# Side-chain requirements for a minibinder against a Myxococcaceae DUF4440 protein

The surface that the binder covers on this DUF4440 domain-containing protein from Myxococcaceae is formed mainly by β-strands, with loops at its margins. Aromatic and aliphatic side chains lie there among polar and charged ones, and a 63-residue minibinder lays two helices across them. All structures and effects on binding described here are computed rather than measured.

Target sequence: MRNPRSVEDVQALLSLEQAIVRAIHARDTQSLKNFMAEDFVLRGAGAEESDRAAFLTAISTLEADILSLETQNVRAHVFGETGILTGTQLARVRMADGTIINDISEFADVCQRRDGRWWVVLAHSITIPEPAPSPPA

Starting binder sequence: MSRKERLRRRLEELERGERLFLRDMIRLMREAGPNDPELIRVVFYFMRPYQPQIRRVKEELRQ

Here is the predicted structure of the unmutated complex.
């Protein structure tokens, strides 16, 4: 028998993950302020750490085009007032010089329910080496 | 920066990231209540990408 609150929490976390992906792709930092907690920390990507302000600034000042941003195998795990989102992120970015970057990373986002809603409080990611490109057929 | 220096830097980044993730997850497990088997499974699941990459970089350093 499933706990009805647990099902609702899983759905809320999965919806939050989708909203975050859309907001990052659109570089919508106003929406991201409603998803990332004030004490949010990003850890990963070459051992860099960023607080929320640095994270939002990096998104708003990125000198590149985010051509695509998607996530795969996203799962939500709920432990009372704490949740963890795990998955794989795939980003395709065109830099100002025209260079195309394909980034693949594994992520774990720790979320907390605060005042009746879910917030991301900690994001871990690790870049996975890109496979060699296949020639066009 | 030489190839070996880039690889050593990457290795340090991976090992530090693994330690920080484990530290954060241990803290989370203490706050959420110890011995939740599902939380433990999630922690070990996310740790899996670190070790294959560490092995790969160590192997490349031997070349």
């Amino acid at each position: 028998m499933r706990n009805p609150r647990s099902v609702e929490d899983v759905q809320a976390l999965l919806s939050l993950e989708q909203a975050i992906v859309r907001a990052i792709h659109a570089r919508d930092t106003q929406s991201l302020k409603n998803f990332m907690a004030e004490d949010f920390v990003l850890r990963g990507a070459g051992a860099e750490e960023s607080d929320r302000a640095a994270f939002l600034t990096a998104i708003s000042t990125l000198e590149a085009d985010i051509l695509s941003l998607e996530t795969q195998n996203v799962r939500a795990h709920v432990f009372g007032e704490t949740g963890i989102l795990t998955g794989t992120q795939l980003a395709r970015v065109r830099m100002a010089d025209g260079t195309i970057i394909n980034d693949i990373s594994e992520f774990a986002d720790v979320c907390q329910r605060r005042d009746g809603r879910w917030w991301v409080v900690l994001a871990h990611s690790i870049t996975i080496p890109e496979p060699a490109p296949s020639p066009p057929a | 920066m030489s190839r070996k220096e880039r690889l050593r830097r990457r290795l340090e980044e991976l090992e530090r990231g693994e330690r920080l993730f484990l530290r954060d997850m241990i803290r989370l497990m203490r706050e959420a209540g110890p011995n939740d088997p599902e939380l433990i499974r999630v922690v070990f699941y996310f740790m899996r990408p670190y070790q294959p990459q560490i092995r790969r970089v160590k192997e490349e350093l031997r070349q």

Each mutant is made from, and compared with, the best design so far, called the parent. Mutations are always in the binder, and target residues are identified as such.

## 1. Arginine 23 to aspartate and glutamate 38 to histidine

Arg23, in the first helix, lies near the like charge of target Arg43. Glu38, in the second, hydrogen-bonds to target His77 and rests against target Phe79. Put simply, the two mutations make the binder stick less tightly in the prediction, and the parent is kept. The mutant cannot be placed reliably. Losing the hydrogen bond may outweigh any relief of repulsion, but the two effects cannot be separated.

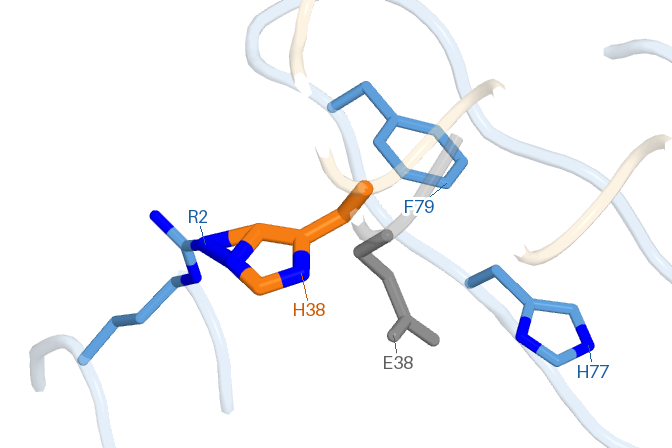
Glutamate 38 to histidine near target His77 and Phe79, with the old side chain gray, the new one orange and target residues blue. Dashes in these pictures mark polar contacts in a single prediction; the text follows the consensus of the predictions, so the two can differ.

## 2. Valine 42 to threonine

Val42, in the second helix, packs against target His77 and Ile84. Against the target, the threonine form is predicted to perform worse than the parent. Its placement is uncertain. Threonine keeps the shape of valine but trades a methyl for a hydroxyl, which suggests that this site prefers a nonpolar surface.

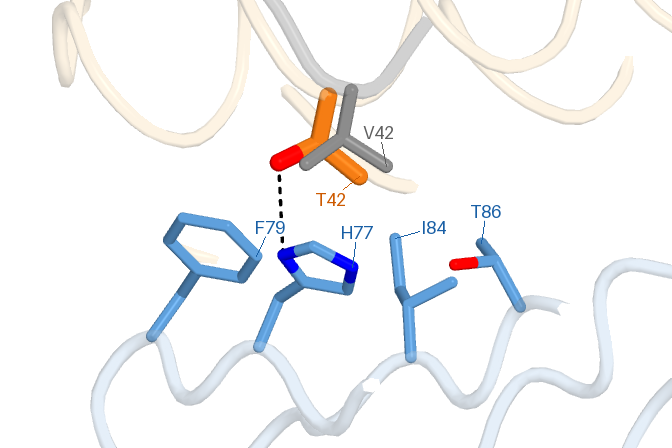
Valine 42 to threonine, with target His77, Phe79, Ile84 and Thr86.

## 3. Leucine 39 to asparagine

Leu39, also in the second helix, leans on target Phe79. Should it become asparagine, recognition of the target is expected to deteriorate. No dependable complex emerges, probably because a short polar amide covers an aromatic ring poorly.

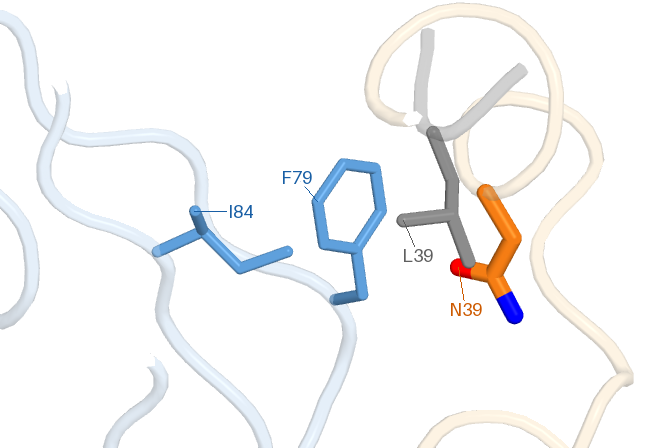
Leucine 39 to asparagine, with target Phe79 and Ile84.

## 4. Aspartate 24 to glutamate

From the first helix, Asp24 forms a salt bridge with target Arg43, hydrogen-bonds to target His124 and touches target Leu122. Carrying glutamate, the binder forms a weaker predicted interaction than the parent. Its position on the target becomes doubtful. Since the charge is conserved, the extra methylene presumably puts the carboxylate out of register with its partners.

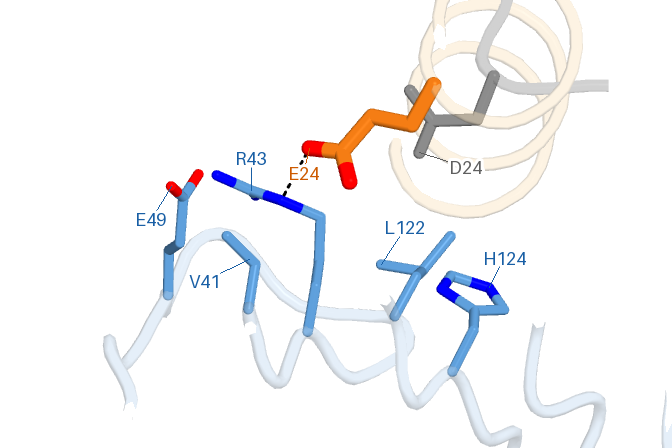
Aspartate 24 to glutamate, with target Arg43, Leu122 and His124.

## 5. Leucine 14 to tryptophan

Leu14, in the first helix, packs against target Ile126. Relative to the parent, the computed effect of tryptophan is negative for binding. The model finds no convincing arrangement, and the indole may be too bulky for this contact.

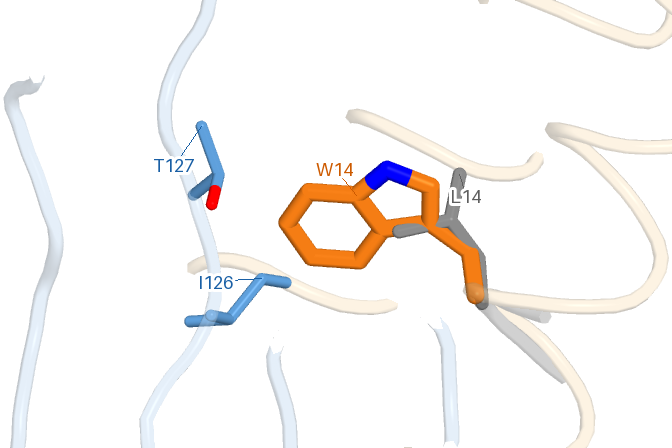
Leucine 14 to tryptophan, overlaid on the parent's pose, with target Ile126 and Thr127.

## 6. Glycine 17 to aspartate

Gly17, in the first helix, only grazes target His124. Aspartate makes the binder stick more tightly in the prediction, and this mutant becomes the parent. The new side chain packs against Gly44 in a target loop. It may fill a small gap, and replacing glycine may also steady the helix.

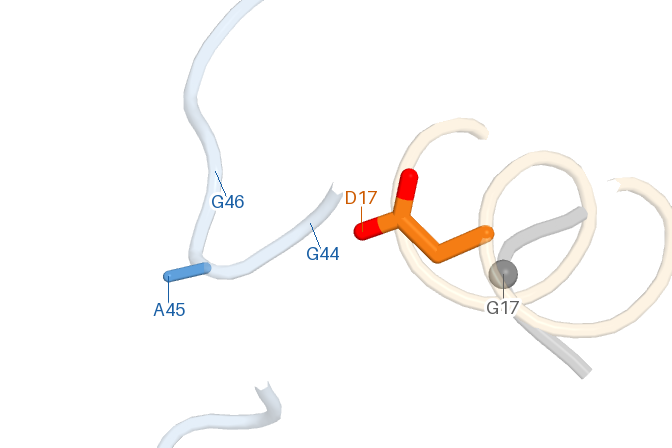
Glycine 17 to aspartate, with target Gly44, Ala45 and Gly46.

## 7. Aspartate 24 to isoleucine

In the new parent, Asp24 still engages target Arg43, Leu122 and His124. The isoleucine form is predicted to perform far worse. It has no reliable pose. A hydrocarbon side chain can supply neither the salt bridge nor the hydrogen bond, so this site appears to need the right polar chemistry as well as the right length.

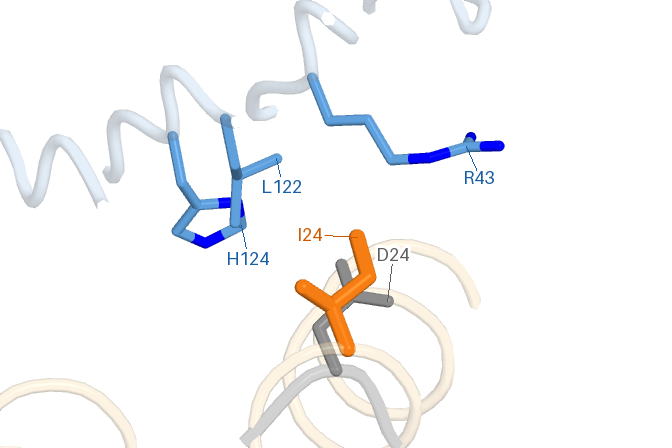
Aspartate 24 to isoleucine, with target Arg43, Leu122 and His124.

## 8. Leucine 28 to valine

Leu28, in the first helix, contacts target Thr82 and Val110. With valine in its place, recognition is expected to improve, and the mutation is carried forward. Val28 retains only the contact with target Val110, but binder Ala32 now reaches target Thr82 and binder Leu14 regains target Ile126. The smaller side chain plausibly lets the helix settle closer.

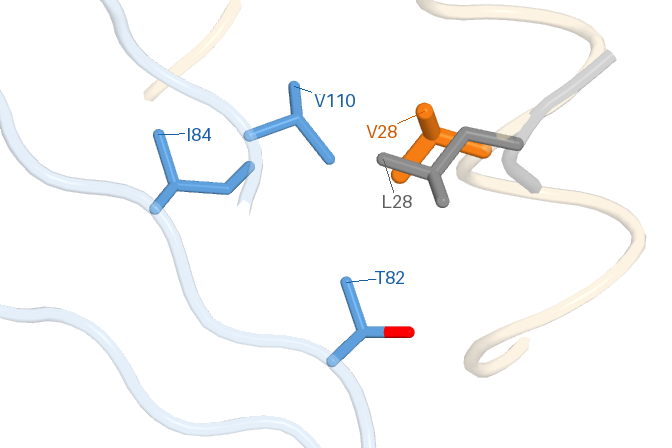
Leucine 28 to valine, with target Thr82, Ile84 and Val110.

## 9. Proline 49 to isoleucine

Pro49, in the second helix, sits against target Ile126 and Ile128. Carrying isoleucine, the binder forms a much weaker modelled interaction. It adopts a different pose, in which Ile49 has no persistent target contact. Proline may shape the helix in a way that hydrophobicity alone cannot replace.

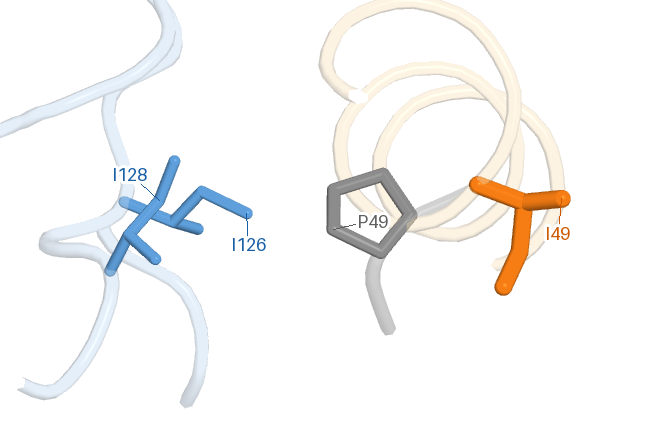
Proline 49 to isoleucine, with target Ile126 and Ile128.

## 10. Aspartate 17 to glutamate

In the current parent, Asp17 lightly brushes target Gly44 and Ala45. The computed effect of glutamate is strongly negative for binding. Glu17 skims the target loop from Gly44 to Ala47, while binder Leu14 loses target Ile126. The space seems to admit a short side chain, whereas a longer one may displace the helix.

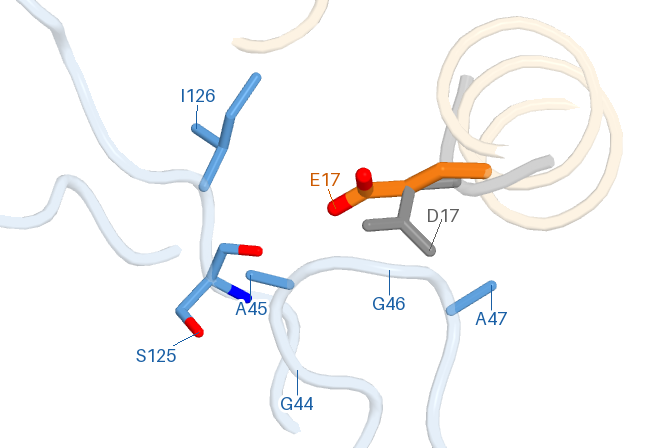
Aspartate 17 to glutamate, with the target loop from Gly44 to Ala47 and target Ile126.

## 11. Valine 28 to tryptophan

Val28 rests on target Val110. Tryptophan here makes the binder stick far less tightly in the prediction. The complex cannot be modelled with confidence. Together with the advantage of valine over leucine, this points to a site with little room.

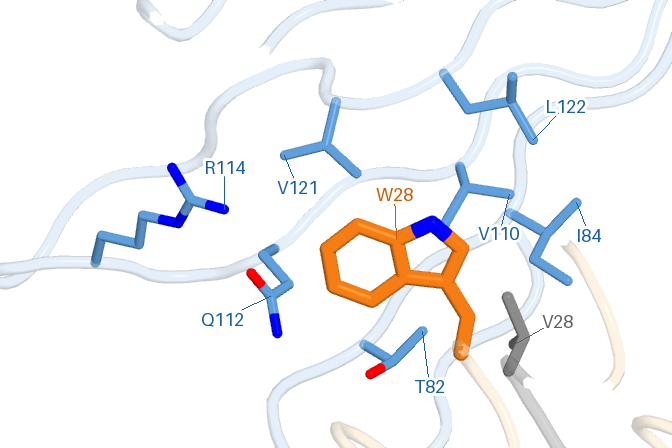
Valine 28 to tryptophan, with target Thr82, Val110, Gln112 and Leu122.

## 12. Phenylalanine 21 to methionine

Phe21, in the first helix, packs against target His124. The methionine form is predicted to perform worse than the parent. Met21 still reaches the histidine, but binder Leu14 and Phe46 both lose target Ile126. The rigid ring may support the surrounding packing better than a flexible chain does.

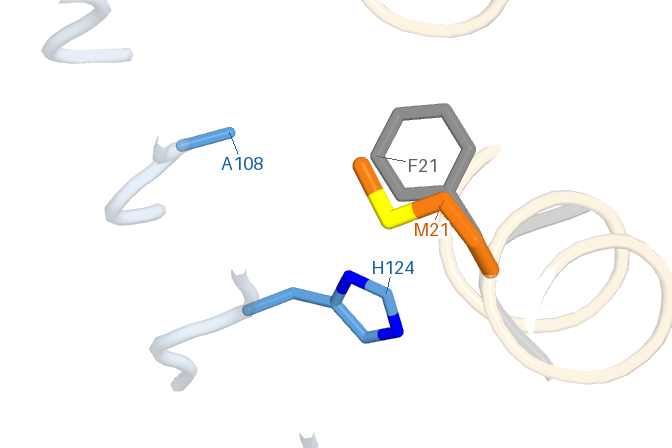
Phenylalanine 21 to methionine, with target Ala108 and His124.

## 13. Alanine 32 to tyrosine

Ala32, at the end of the first helix, touches target Thr82. Should it become tyrosine, recognition is expected to deteriorate sharply. Tyr32 lies against target Phe79 instead, which suggests that the ring is too large for the space beside the threonine.

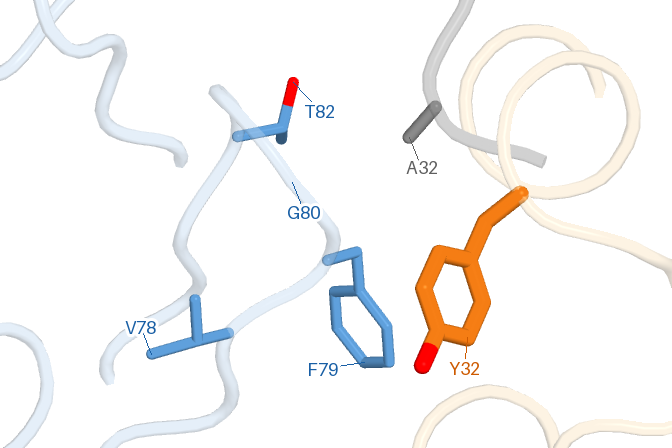
Alanine 32 to tyrosine, with target Phe79 and Thr82.

## 14. Leucine 39 to glutamate

Leu39 still covers target Phe79. Carrying glutamate, the binder forms a far weaker predicted interaction than the parent. No trustworthy pose is found. As with asparagine, a polar group seems ill suited to the ring, and partly burying a charge would add to the cost.

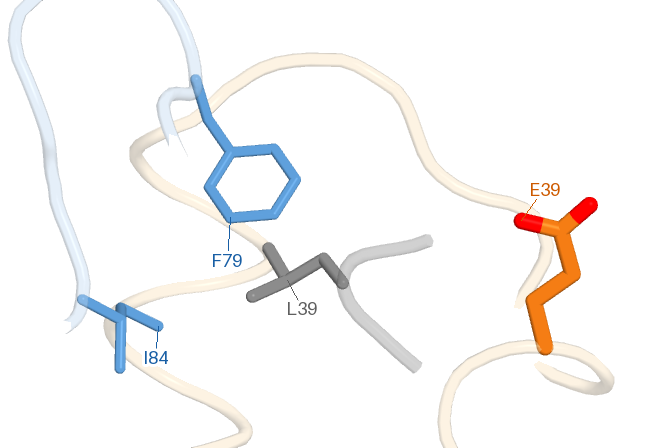
Leucine 39 to glutamate, overlaid on the parent's pose, with target Phe79 and Ile84.

## 15. Arginine 48 to tyrosine

Arg48, in the second helix, forms a salt bridge with target Glu106. The computed effect of tyrosine is strongly negative for binding. Tyr48 makes no lasting target contact, binder Phe46 loses target Ser125 and Ile126, and binder Gln53 loses its hydrogen bond to the backbone of target Thr127. The salt bridge thus appears to anchor this stretch of helix.

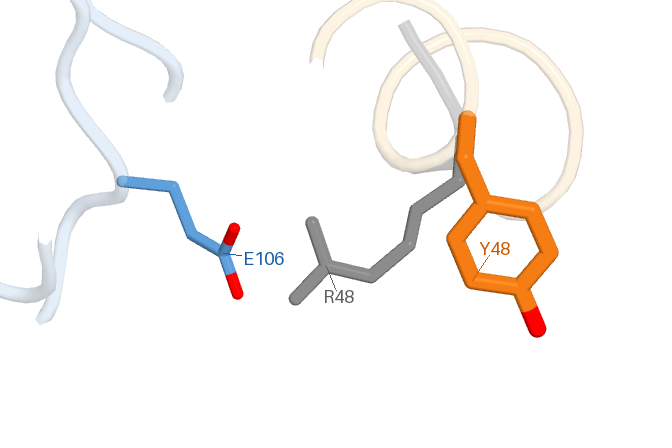
Arginine 48 to tyrosine, with target Glu106.

## 16. Arginine 23 to lysine

Arg23 remains close to the positive charge of target Arg43. Lysine makes the binder stick less tightly in the prediction. Lys23 has no stable target contact, and binder Leu14 and Phe46 lose target Ile126. The local contacts do not explain why these distant ones are lost.

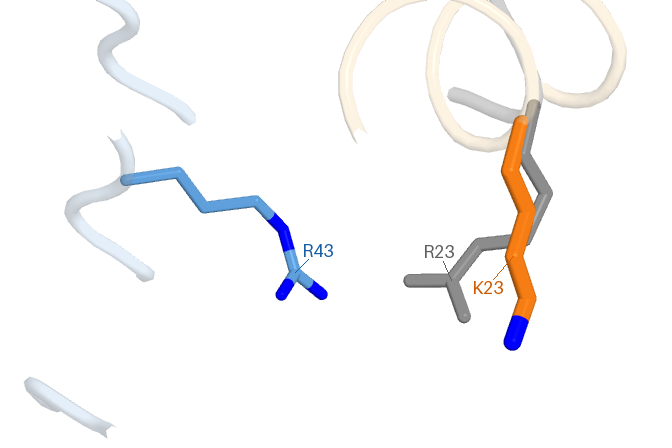
Arginine 23 to lysine, with target Arg43.

## 17. Aspartate 24 to serine and phenylalanine 46 to tyrosine

Asp24 bridges target Arg43 and His124, while Phe46, in the second helix, spans target Glu106 to Ala108 and His124 to Ile126. The double mutant is predicted to perform far worse than the parent. It cannot be positioned with confidence. The earlier mutants at position 24 suggest that losing aspartate could be enough, so the effect of the tyrosine hydroxyl remains unknown.

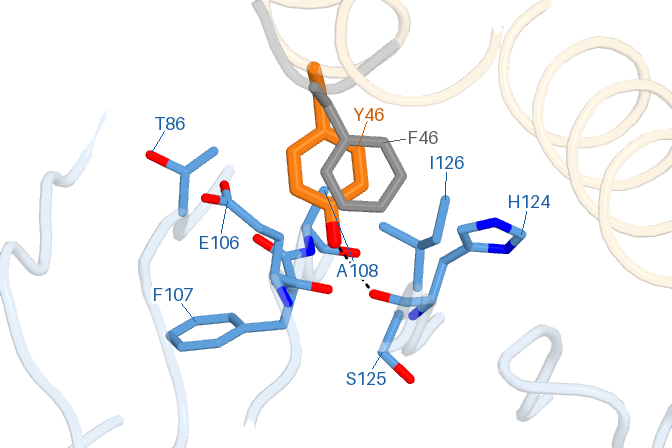
Phenylalanine 46 to tyrosine, with target Glu106 to Ala108 and His124 to Ile126.

## 18. Leucine 39 to methionine

The target partner of Leu39 is again Phe79. With methionine substituted, recognition is expected to deteriorate. Met39 keeps the contact, so hydrophobicity alone seems insufficient, and a less flexible side chain may fit the ring better.

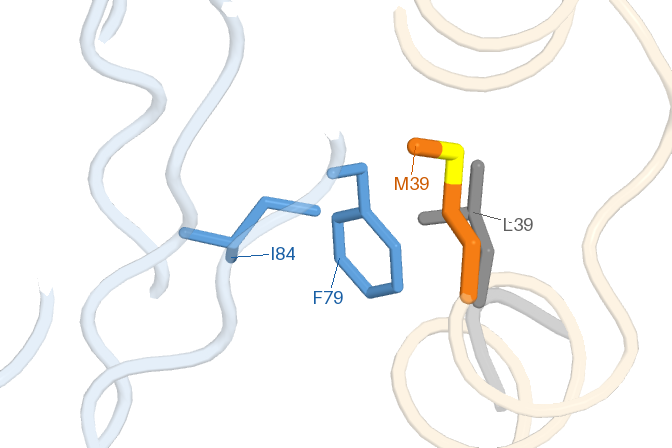
Leucine 39 to methionine, with target Phe79 and Ile84.

## 19. Alanine 32 to valine and leucine 39 to phenylalanine

Ala32 touches target Thr82, and Leu39 touches target Phe79. Carrying both mutations, the binder forms a stronger predicted interaction than the parent, and both are kept. Val32 contacts target Phe79 as well as Thr82, and Phe39 contacts target Ile84 as well as Phe79. Binder Glu31 gains a hydrogen bond to target Gln112, although binder Arg27 now approaches the like charge of target Arg43. Fuller nonpolar packing probably accounts for the gain, but neither mutation can be credited alone.

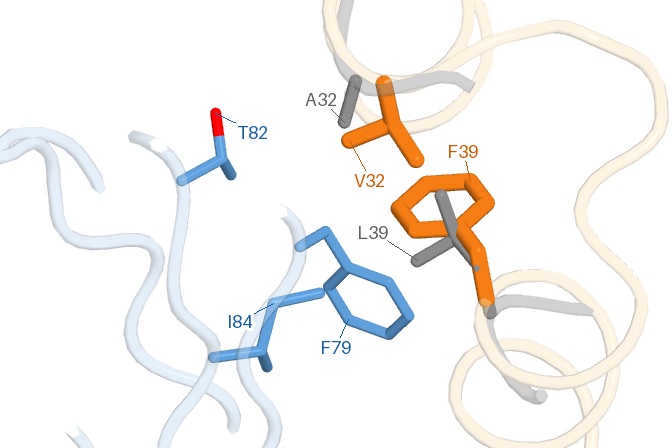
Alanine 32 to valine and leucine 39 to phenylalanine, with target Phe79, Thr82 and Ile84.

## The best design and what the target asks of a binder

The best design combines glycine 17 to aspartate, leucine 28 to valine, alanine 32 to valine and leucine 39 to phenylalanine. Its interface is modelled with confidence, and its predicted binding is far better than that of the starting design.

Final binder sequence: MSRKERLRRRLEELERDERLFLRDMIRVMREVGPNDPEFIRVVFYFMRPYQPQIRRVKEELRQ

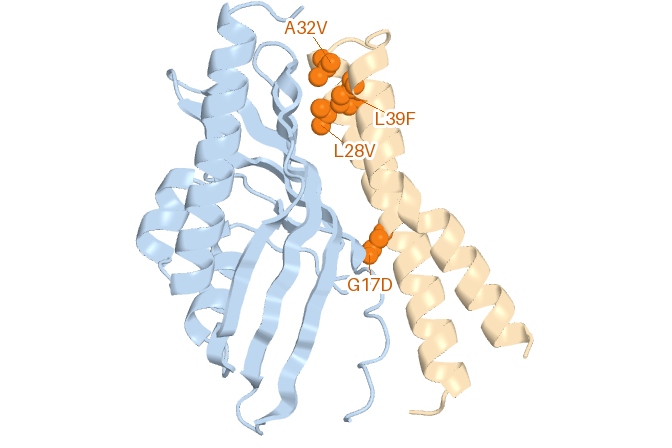
The final complex, with the target pale blue, the binder pale orange and side chains that differ from the start as orange spheres.

The predictions favor two charged anchors on the binder: Asp24, facing target Arg43 and His124, and Arg48, facing target Glu106. Around target Phe79, Thr82, Ile84 and Val110, they favor closely fitted nonpolar side chains, namely valines at binder positions 28, 32 and 42 and phenylalanine at 39, with the choices at 32 and 39 supported only as a pair. Along the target strand bearing His124 and Ile126, they favor keeping binder Leu14, Phe21 and Pro49. Binder Phe46 packs broadly there, although it is never varied alone. Beside the target's Gly44 loop, a short aspartate suits binder position 17.

The predictions disfavor bulky aromatics at binder positions 14, 28 and 32, polar groups at 39 and 42, methionine at 21 and 39, and lengthening either Asp17 or Asp24. Binder Arg23 is best retained despite the like charge nearby. Overall, the modelled surface rewards exact size and placement, and conserving a residue's charge or hydrophobicity is often not enough.